# Nanobody recognition of a helix and strand on a universal stress protein

A charged group among nonpolar side chains poses a chemical problem: covering the surface displaces water that the charge needs. On this universal stress protein from Thermoleophilia, a helix presents a glutamate among leucines, alanines and a proline, with a short strand nearby. All structures and binding effects described here are inferred by computation, not observed.

Target sequence: MPEQLDQVLVVANRTAATPALLEAVRERARRGGARFHLVVPASPGGLHRVVDPEDHGREAAVANLEAALPLLSAAAGSDVTGHVGDPNPVSAVHDAVHGGNYDEIIISTLRSRISGWVRADLLSKAGGLGLPLTHVEPDGVDACLVGDEPAPPMAMTG

Starting nanobody: EVQLVESGGGVVQPGRSLRLSCAASGFTISDYNMHWVRQAPGKGLEWIGYIKVDGSTNYNPSLKSLVTISRDDSTNTLYLQMNSLRAEDTAIYYCAKANKTYDGGRYRYGKFYWGKGTLVTVSS

Backbone model:
């Protein structure tokens, strides 16, 4: 019988390469039998809406995905795939889960105090999908990924 | 055969600058996004930045003012310039080449080719 691999969905944007997320992925991979996929919601930032919000949000999400995948792959000890999802993070998670066969979800956010995803109740809404869910946030002044340092997507719901 | 060889590491005093090199063979570095990554003792990997095919760069925001990535296409060499070094910059520094494909709305990053790393120790 072929060896069964758990399919792990990772949801992140600017936190996709923080030490906290990399350690969570490494620890999950050490327990064995996992394959990881990263979805980065293409959420527009505040100031970017004024100039070219849709292109800039997608461009930033691609940059974050490109920066994160090598590190996630090293942490996982295997190849990691990814894509840019819906600008609404709830929709991005729901689309990924509906379009795939995932066994668990890791959601990485900025610290809860400043996370627009936490304020938009992403964790509770994603929890409604009935999959095991791990929430990761930086332990302190962890480096965020590339691009401007806009606030995370705020309360954009689909 | 793809090879990446970092050099220029060593012991350096705090406050000094250092330039690391990554000599590439088996491919043309200007055809790929090229990354620098570091790992401090007992810590996880930390992304420093990359230089894209078009020559533009993106950096880890926490390091942006301290580092510069460049390349010399005539020598097929990637560089990392680091300024105002501190003890917390002690790490093994790696360069990496990404093989990116886009398939069915998904990016696939195949095998990343990593260098052997070069150790930088910032110590009095």
């Amino acid at each position: 019988m072929p060896e069964q691999l758990d399919q792990v969905l990772v949801v992140a944007n600017r936190t996709a390469a923080t030490p906290a997320l990399l350690e969570a992925v490494r620890e999950r991979a050490r327990r064995g039998g996992a394959r990881f996929h990263l979805v980065v919601p293409a959420s527009p930032g505040g100031l970017h809406r004024v100039v070219d919000p849709e292109d800039h949000g997608r461009e930033a999400a691609v940059a974050n995905l490109e920066a994160a995948l090598p590190l996630l792959s090293a942490a996982a000890g295997s190849d990691v795939t990814g894509h840019v999802g819906d600008p609404n993070p709830v929709s991005a998670v729901h689309d990924a889960v509906h379009g795939g066969n995932y066994d668990e979800i890791i959601i990485s956010t900025l610290r809860s105090r400043i996370s627009g995803w936490v304020r938009a109740d992403l964790l509770s809404k994603a929890g409604g999908l009935g999959l095991p869910l791990t929430h990761v946030e930086p332990d302190g002044v962890d480096a965020c990924l590339v691009g401007d340092e806009p606030a995370p997507p705020m309360a954009m719901t689909g | 055969e793809v090879q990446l060889v970092e050099s220029g590491g060593g012991v350096v005093q705090p406050g000094r600058s250092l330039r690391l090199s990554c000599a590439a063979s088996g491919f043309t570095i200007s055809d790929y996004n090229m990354h620098w990554v570091r790992q401090a003792p007992g810590k996880g990997l930390e992304w420093i930045g990359y230089i894209k095919v078009d020559g533009s760069t993106n950096y880890n925001p926490s390091l942006k003012s301290l580092v510069t990535i460049s390349r010399d296409d005539s020598t097929n060499t990637l560089y990392l310039q680091m300024n105002s070094l501190r003890a917390e910059d002690t790490a093994i520094y790696y360069c990496a080449k990404a093989n990116k494909t886009y398939d069915g709305g998904r990016y696939r990053y195949g095998k990343f080719y990593w260098g052997k790393g070069t150790l930088v120790t910032v110590s009095s």

Numbering is sequential along each chain. Initially, binder N33, H35, Y50, K100 and Y109 surround target E66. Framework residues V37, L45 and W47 cover target L71, while CDR3 residue R106 reaches target H83 on the strand. Each candidate is compared with the parent sequence, the best design up to that point.

## CDR3 and CDR2 against the helix

The first candidate combines G110P and F112Y in CDR3, and predicted binding is much weaker. In the parent, G110 has no steady partner, while F112 rests on target L69, P70 and S73. The variant cannot be placed reliably, so the effects of a stiffer backbone and an added hydroxyl remain unresolved.

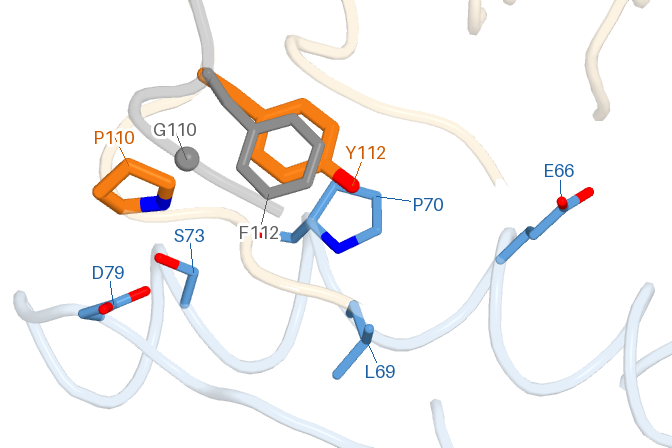
G110P and F112Y near target L69, P70 and S73, with old side chains gray, new ones orange and target residues blue. Dashes in these pictures mark polar contacts in a single prediction; only those that persist from model to model count as bonds in the text.

F112R alone gives a much poorer predicted binder. No dependable pose emerges, but exchanging phenylalanine for a charged side chain plausibly suits the nonpolar surface of target L69 and P70 badly.

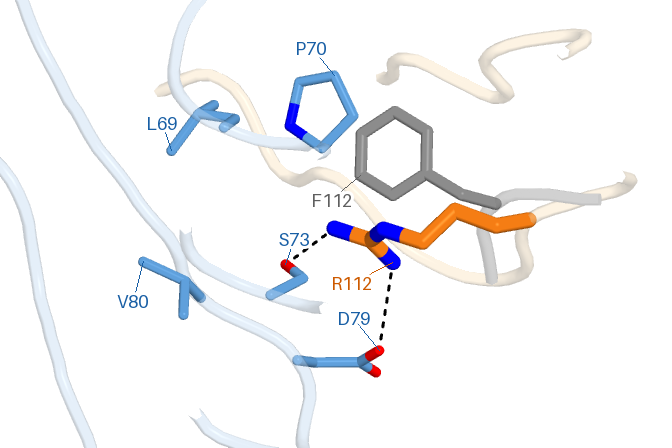
F112R beside target L69, P70 and S73.

With Y50A in CDR2 and G110Q, the nanobody is predicted to bind more weakly. Alanine lacks both the ring and the hydroxyl with which Y50 engages target E66. That loss may matter, although the new pose is uncertain and the glutamine could also contribute.

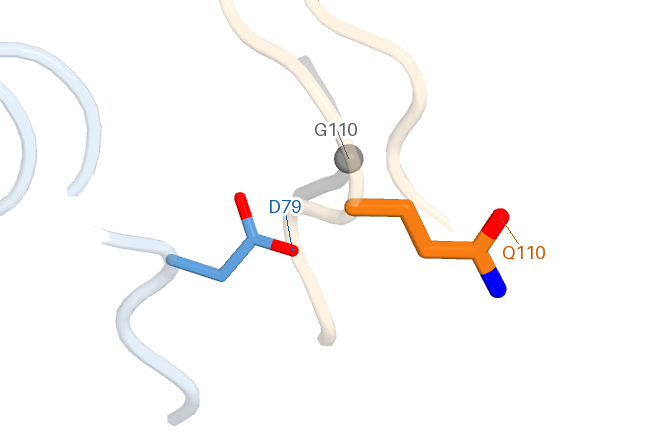
G110Q near target D79.

Together, N58D, R106S, Y109T and G110E are predicted to be damaging. They shorten R106, which lies against target H83, and Y109, which covers target L65, E66 and L69. They also add acids near an acidic site, but without a reliable pose, repulsion cannot be distinguished from lost packing.

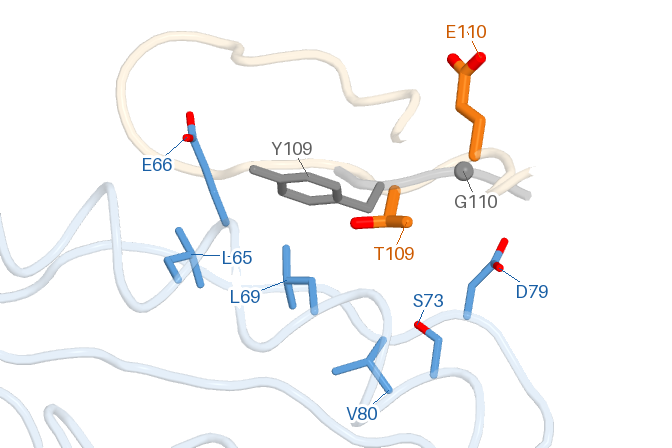
Y109T and G110E with target L65, E66, L69 and D79.

The pair Y109F and F112L weakens predicted binding. Both replacements are hydrophobic, but one removes the hydroxyl available to target E66 and the other reshapes the side chain facing target L69 and P70. The model is too uncertain to implicate either separately.

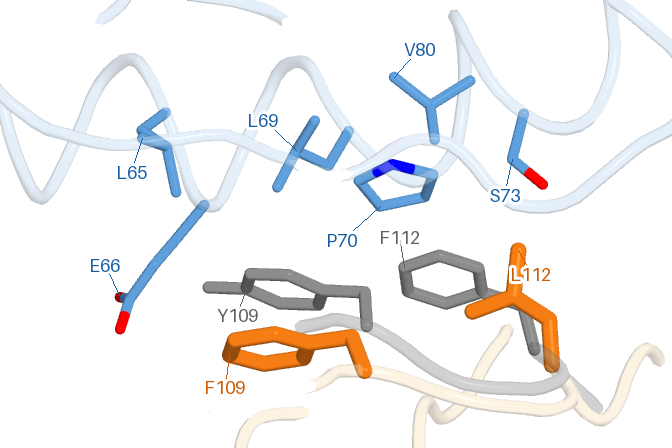
Y109F and F112L, laid onto the parent's pose, near target E66, L69 and P70.

A candidate carrying N58I, Y107W, R108Y and F112V is predicted to bind much more tightly and becomes the parent sequence. Y108 lies against target H37 and H83, where arginine had no lasting contact. V112 keeps target L69 and P70 but releases S73. W107 only grazes the strand, and I58 has no steady partner. Elsewhere, binder K52 gains a salt bridge to target E59, and Y109 exchanges target L69 for V62. New aromatic packing and a compact valine are plausible contributors, though neither is isolated.

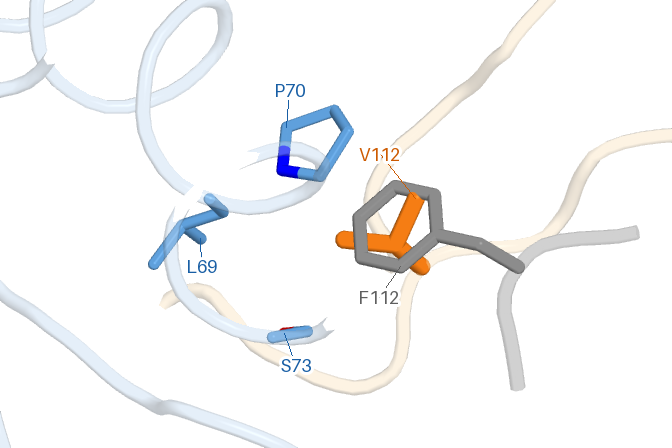
F112V beside target L69, P70 and S73.

## The glutamate and the adjacent strand

Combining K52L, R106K, Y109Q and G110V makes predicted binding much weaker. Leucine cannot retain the salt bridge to target E59, and glutamine lacks the ring that Y109 sets against target V62, L65 and E66. The parent's Y109 backbone also hydrogen-bonds to that of target G82; with no trustworthy pose, the fate of this bond is unknown.

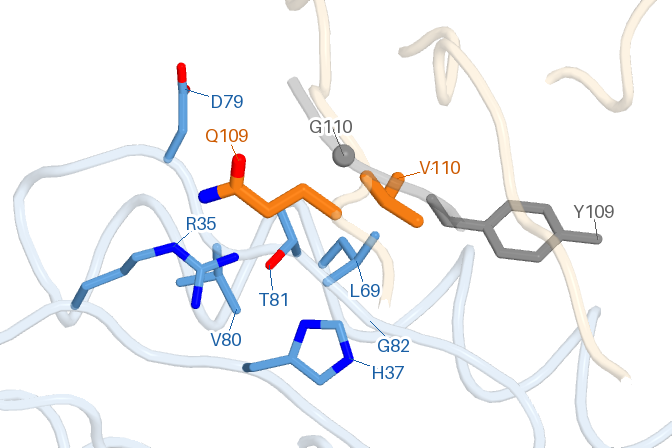
Y109Q and G110V, laid onto the parent's pose, near target L69, V80, T81 and G82.

N33K, H35M, Y109V and K111H yield a much poorer predicted binder. In the parent, CDR1 residues N33 and H35 hydrogen-bond to target E66, Y109 lies against it, and K111 skims target D79 and V80. The variant has no reliable placement, but disruption of the glutamate's surroundings is a reasonable inference.

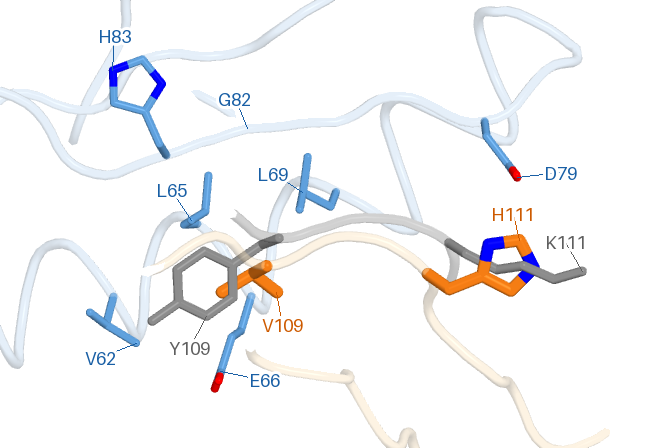
Y109V and K111H with target L65, E66, D79 and G82.

On its own, G110T is predicted to be severely damaging. The glycine sits in slight contact with target L69, V80 and T81, and the threonine variant finds no convincing pose. The loop in this parent may accommodate a branched residue poorly, although the contacts do not establish why.

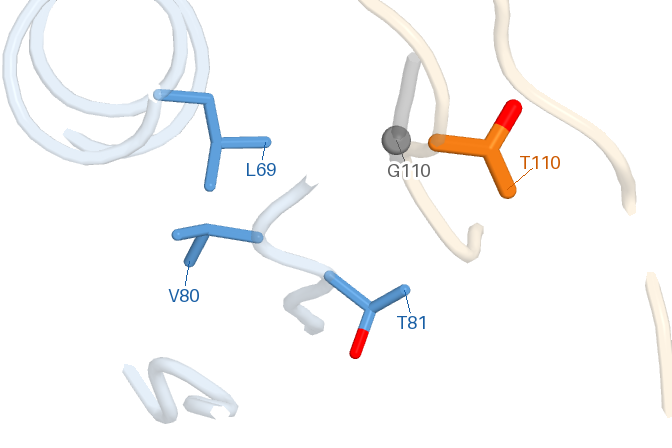
G110T near target L69, V80 and T81.

Predicted binding is much weaker with N33D, Y108R, G110S and V112F. Binder D33 replaces a hydrogen bond to target E66 with a neighbouring negative charge. R108 gives up target H37 and H83 for a salt bridge to D79 and contact with T81, but approaches the positive target R35. S110 brushes target D79, and F112 retains target P70 without L69. The pose shifts and binder K52 loses its salt bridge. Repulsion may outweigh the new contacts.

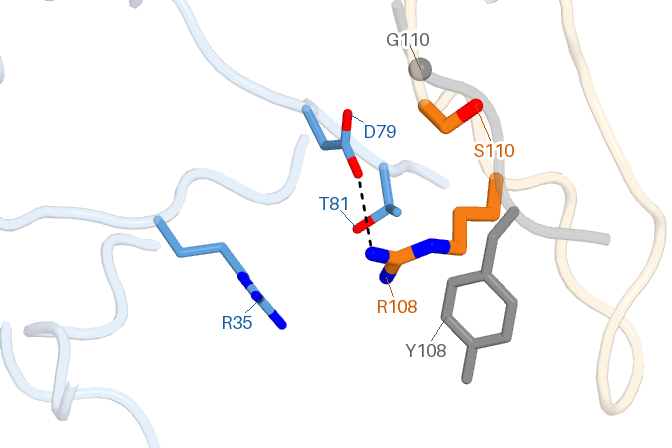
Y108R and G110S near target R35, D79 and T81, with the old binder laid onto the new pose.

## The base of CDR3 and the interface tyrosines

The mutation K100R is predicted to be tolerated, with essentially no change, and the parent sequence is retained. Neither lysine nor arginine holds a steady target contact in this setting, consistent with a neutral exchange.

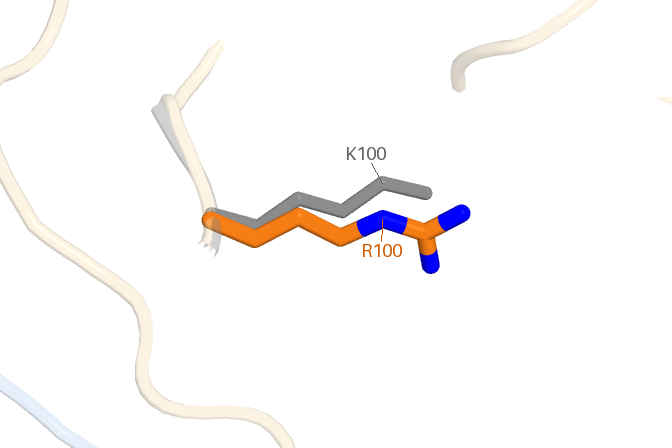
K100R, with no target residue close enough to be drawn.

A98L strengthens predicted binding and is carried forward. Alanine at the base of CDR3 scarcely reaches target L69, whereas leucine presses against both E66 and L69, suggesting that it fills spare space. Its neighbours adjust: binder Y109 gains target L69 and G82 while leaving V62, K111 meets target D79, and V112 loses target L69.

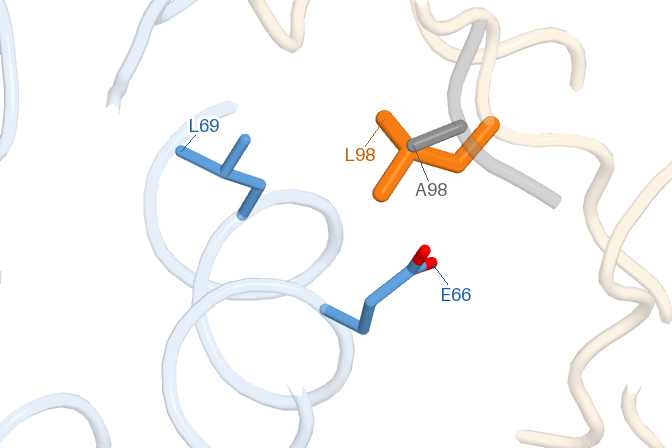
A98L beside target E66 and L69.

The candidate with Y50K, K52Y, Y108Q and Y109T is predicted to bind much more weakly. It removes the tyrosines that cover target A63, H37 and the patch around E66, along with the lysine paired with target E59. No dependable pose results, and the cost cannot be assigned to one mutation.

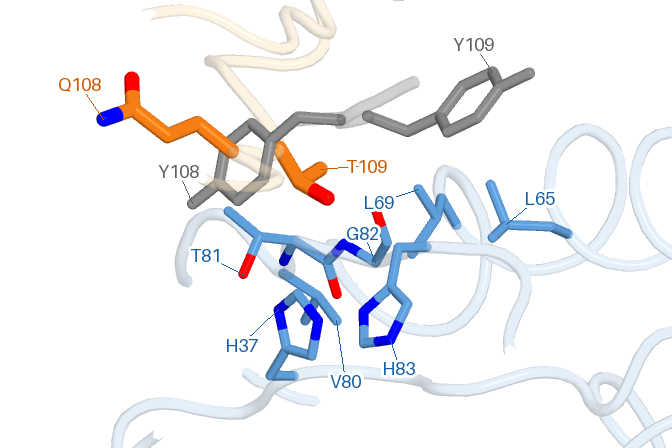
Y108Q and Y109T, laid onto the parent's pose, near target H37, L65, L69 and G82.

Y50R with Y109D is predicted to be severely damaging. R50 trades the tyrosine's packing for a salt bridge to target E66, but D109 merely grazes target T81, abandoning the helix and the backbone bond to G82. Binder H35 also loses its hydrogen bond to target E66, and L98 leaves target L69. These losses appear to outweigh the salt bridge and new contacts from binder R106 and W107.

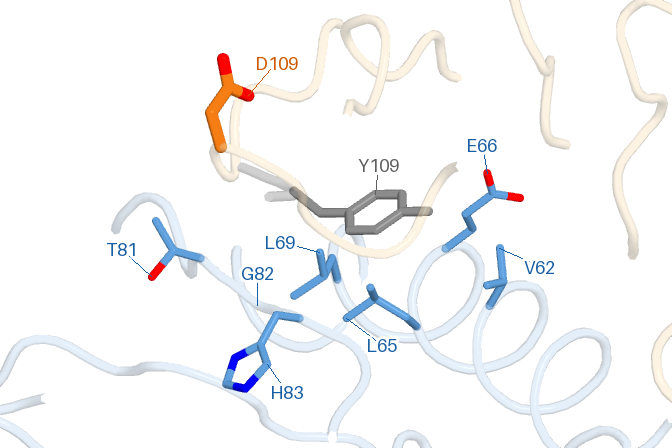
Y109D with target L65, E66, L69, T81 and G82.

Introducing K100R and G110T together gives a better predicted binder, which becomes the parent sequence. R100 forms a salt bridge to target E66 that the lysine lacked, while T110, like the glycine, makes only glancing contact, now with target D79 and T81. Binder L98 gains target P70, and Y109 hydrogen-bonds to target E66. Separately, before A98L, these mutations were predicted to be neutral and severely damaging, respectively. Their effect therefore seems to depend on each other, on L98, or on both.

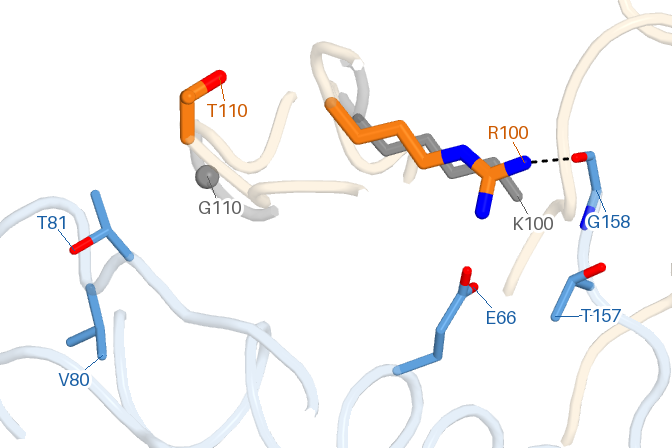
K100R and G110T with target E66, V80 and T81.

## The CDR3 tip and CDR1

With R100H and R106H, predicted binding is weaker. H100 loses the salt bridge to target E66. H106 only brushes target V84, where arginine bonded to the backbone and lay against H83. Binder Y108 regains target H37, but histidine, shorter and mostly neutral, probably cannot replace arginine at one or both positions.

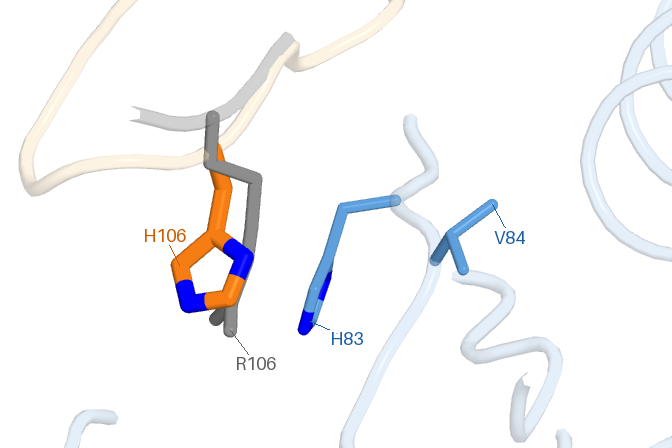
R106H beside target H83 and V84.

W107S produces a much poorer predicted binder. Tryptophan makes only slight contact with target G82 and H83; serine does likewise and also skims target R58 and V84. The contacts do not explain the result, although the indole may help to shape the loop.

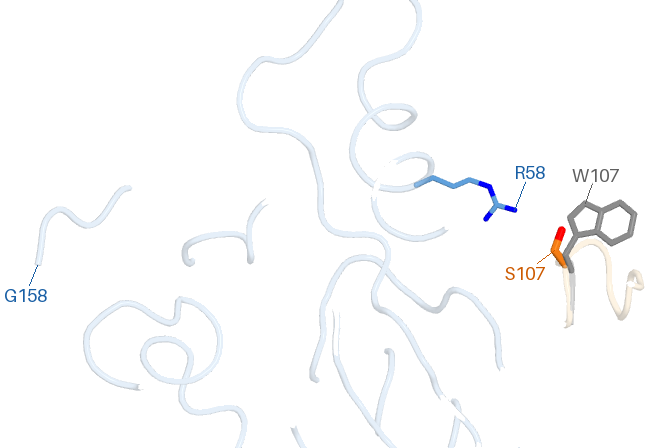
W107S with target R58 and G158.

The H35K candidate is predicted to bind much more weakly. Lysine stays against target E66 and converts the histidine's hydrogen bond into a salt bridge. One possibility is that enclosing another charge, where binder R100 already pairs with the glutamate, costs more in lost hydration than it returns.

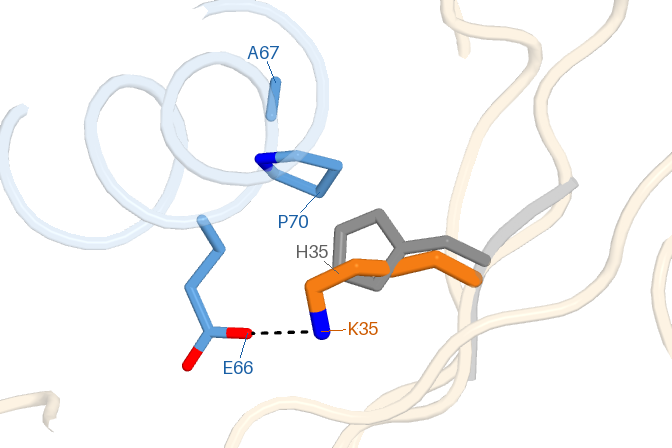
H35K near target E66, A67 and P70.

## The assembled interface

The best design carries N58I, A98L, K100R, Y107W, R108Y, G110T and F112V, and its predicted binding is much stronger than that of the starting nanobody. Its interface is modelled with confidence.

Final sequence: EVQLVESGGGVVQPGRSLRLSCAASGFTISDYNMHWVRQAPGKGLEWIGYIKVDGSTIYNPSLKSLVTISRDDSTNTLYLQMNSLRAEDTAIYYCAKLNRTYDGGRWYYTKVYWGKGTLVTVSS

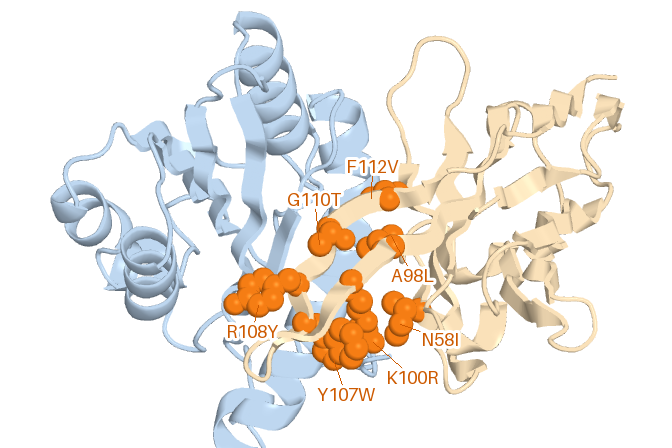
The final complex, with the target pale blue, the binder pale orange and side chains that differ from the start as orange spheres.

The predictions favor surrounding target E66 with neutral hydrogen-bond donors at binder N33, H35 and Y109, an arginine at 100, and packing from Y50. Target L69 and P70 suit the aliphatic binder residues L98 and V112, supported by W114, while framework V37, L45 and W47 cover target L71. Along the strand, binder Y109 pairs with the backbone of target G82, Y108 and R106 meet target H83, and K111 pairs with target D79. Tryptophan is favored over serine at binder position 107 despite its sparse contacts, and threonine at 110 is favored only in the design with L98 and R100.

The predictions argue against lysine at binder position 35, arginine at 112 and, on the less direct evidence of combined mutations, replacing Y109 or placing an acid beside target E66. They favor close nonpolar packing around a well-satisfied glutamate over a salt bridge gained at the expense of that arrangement.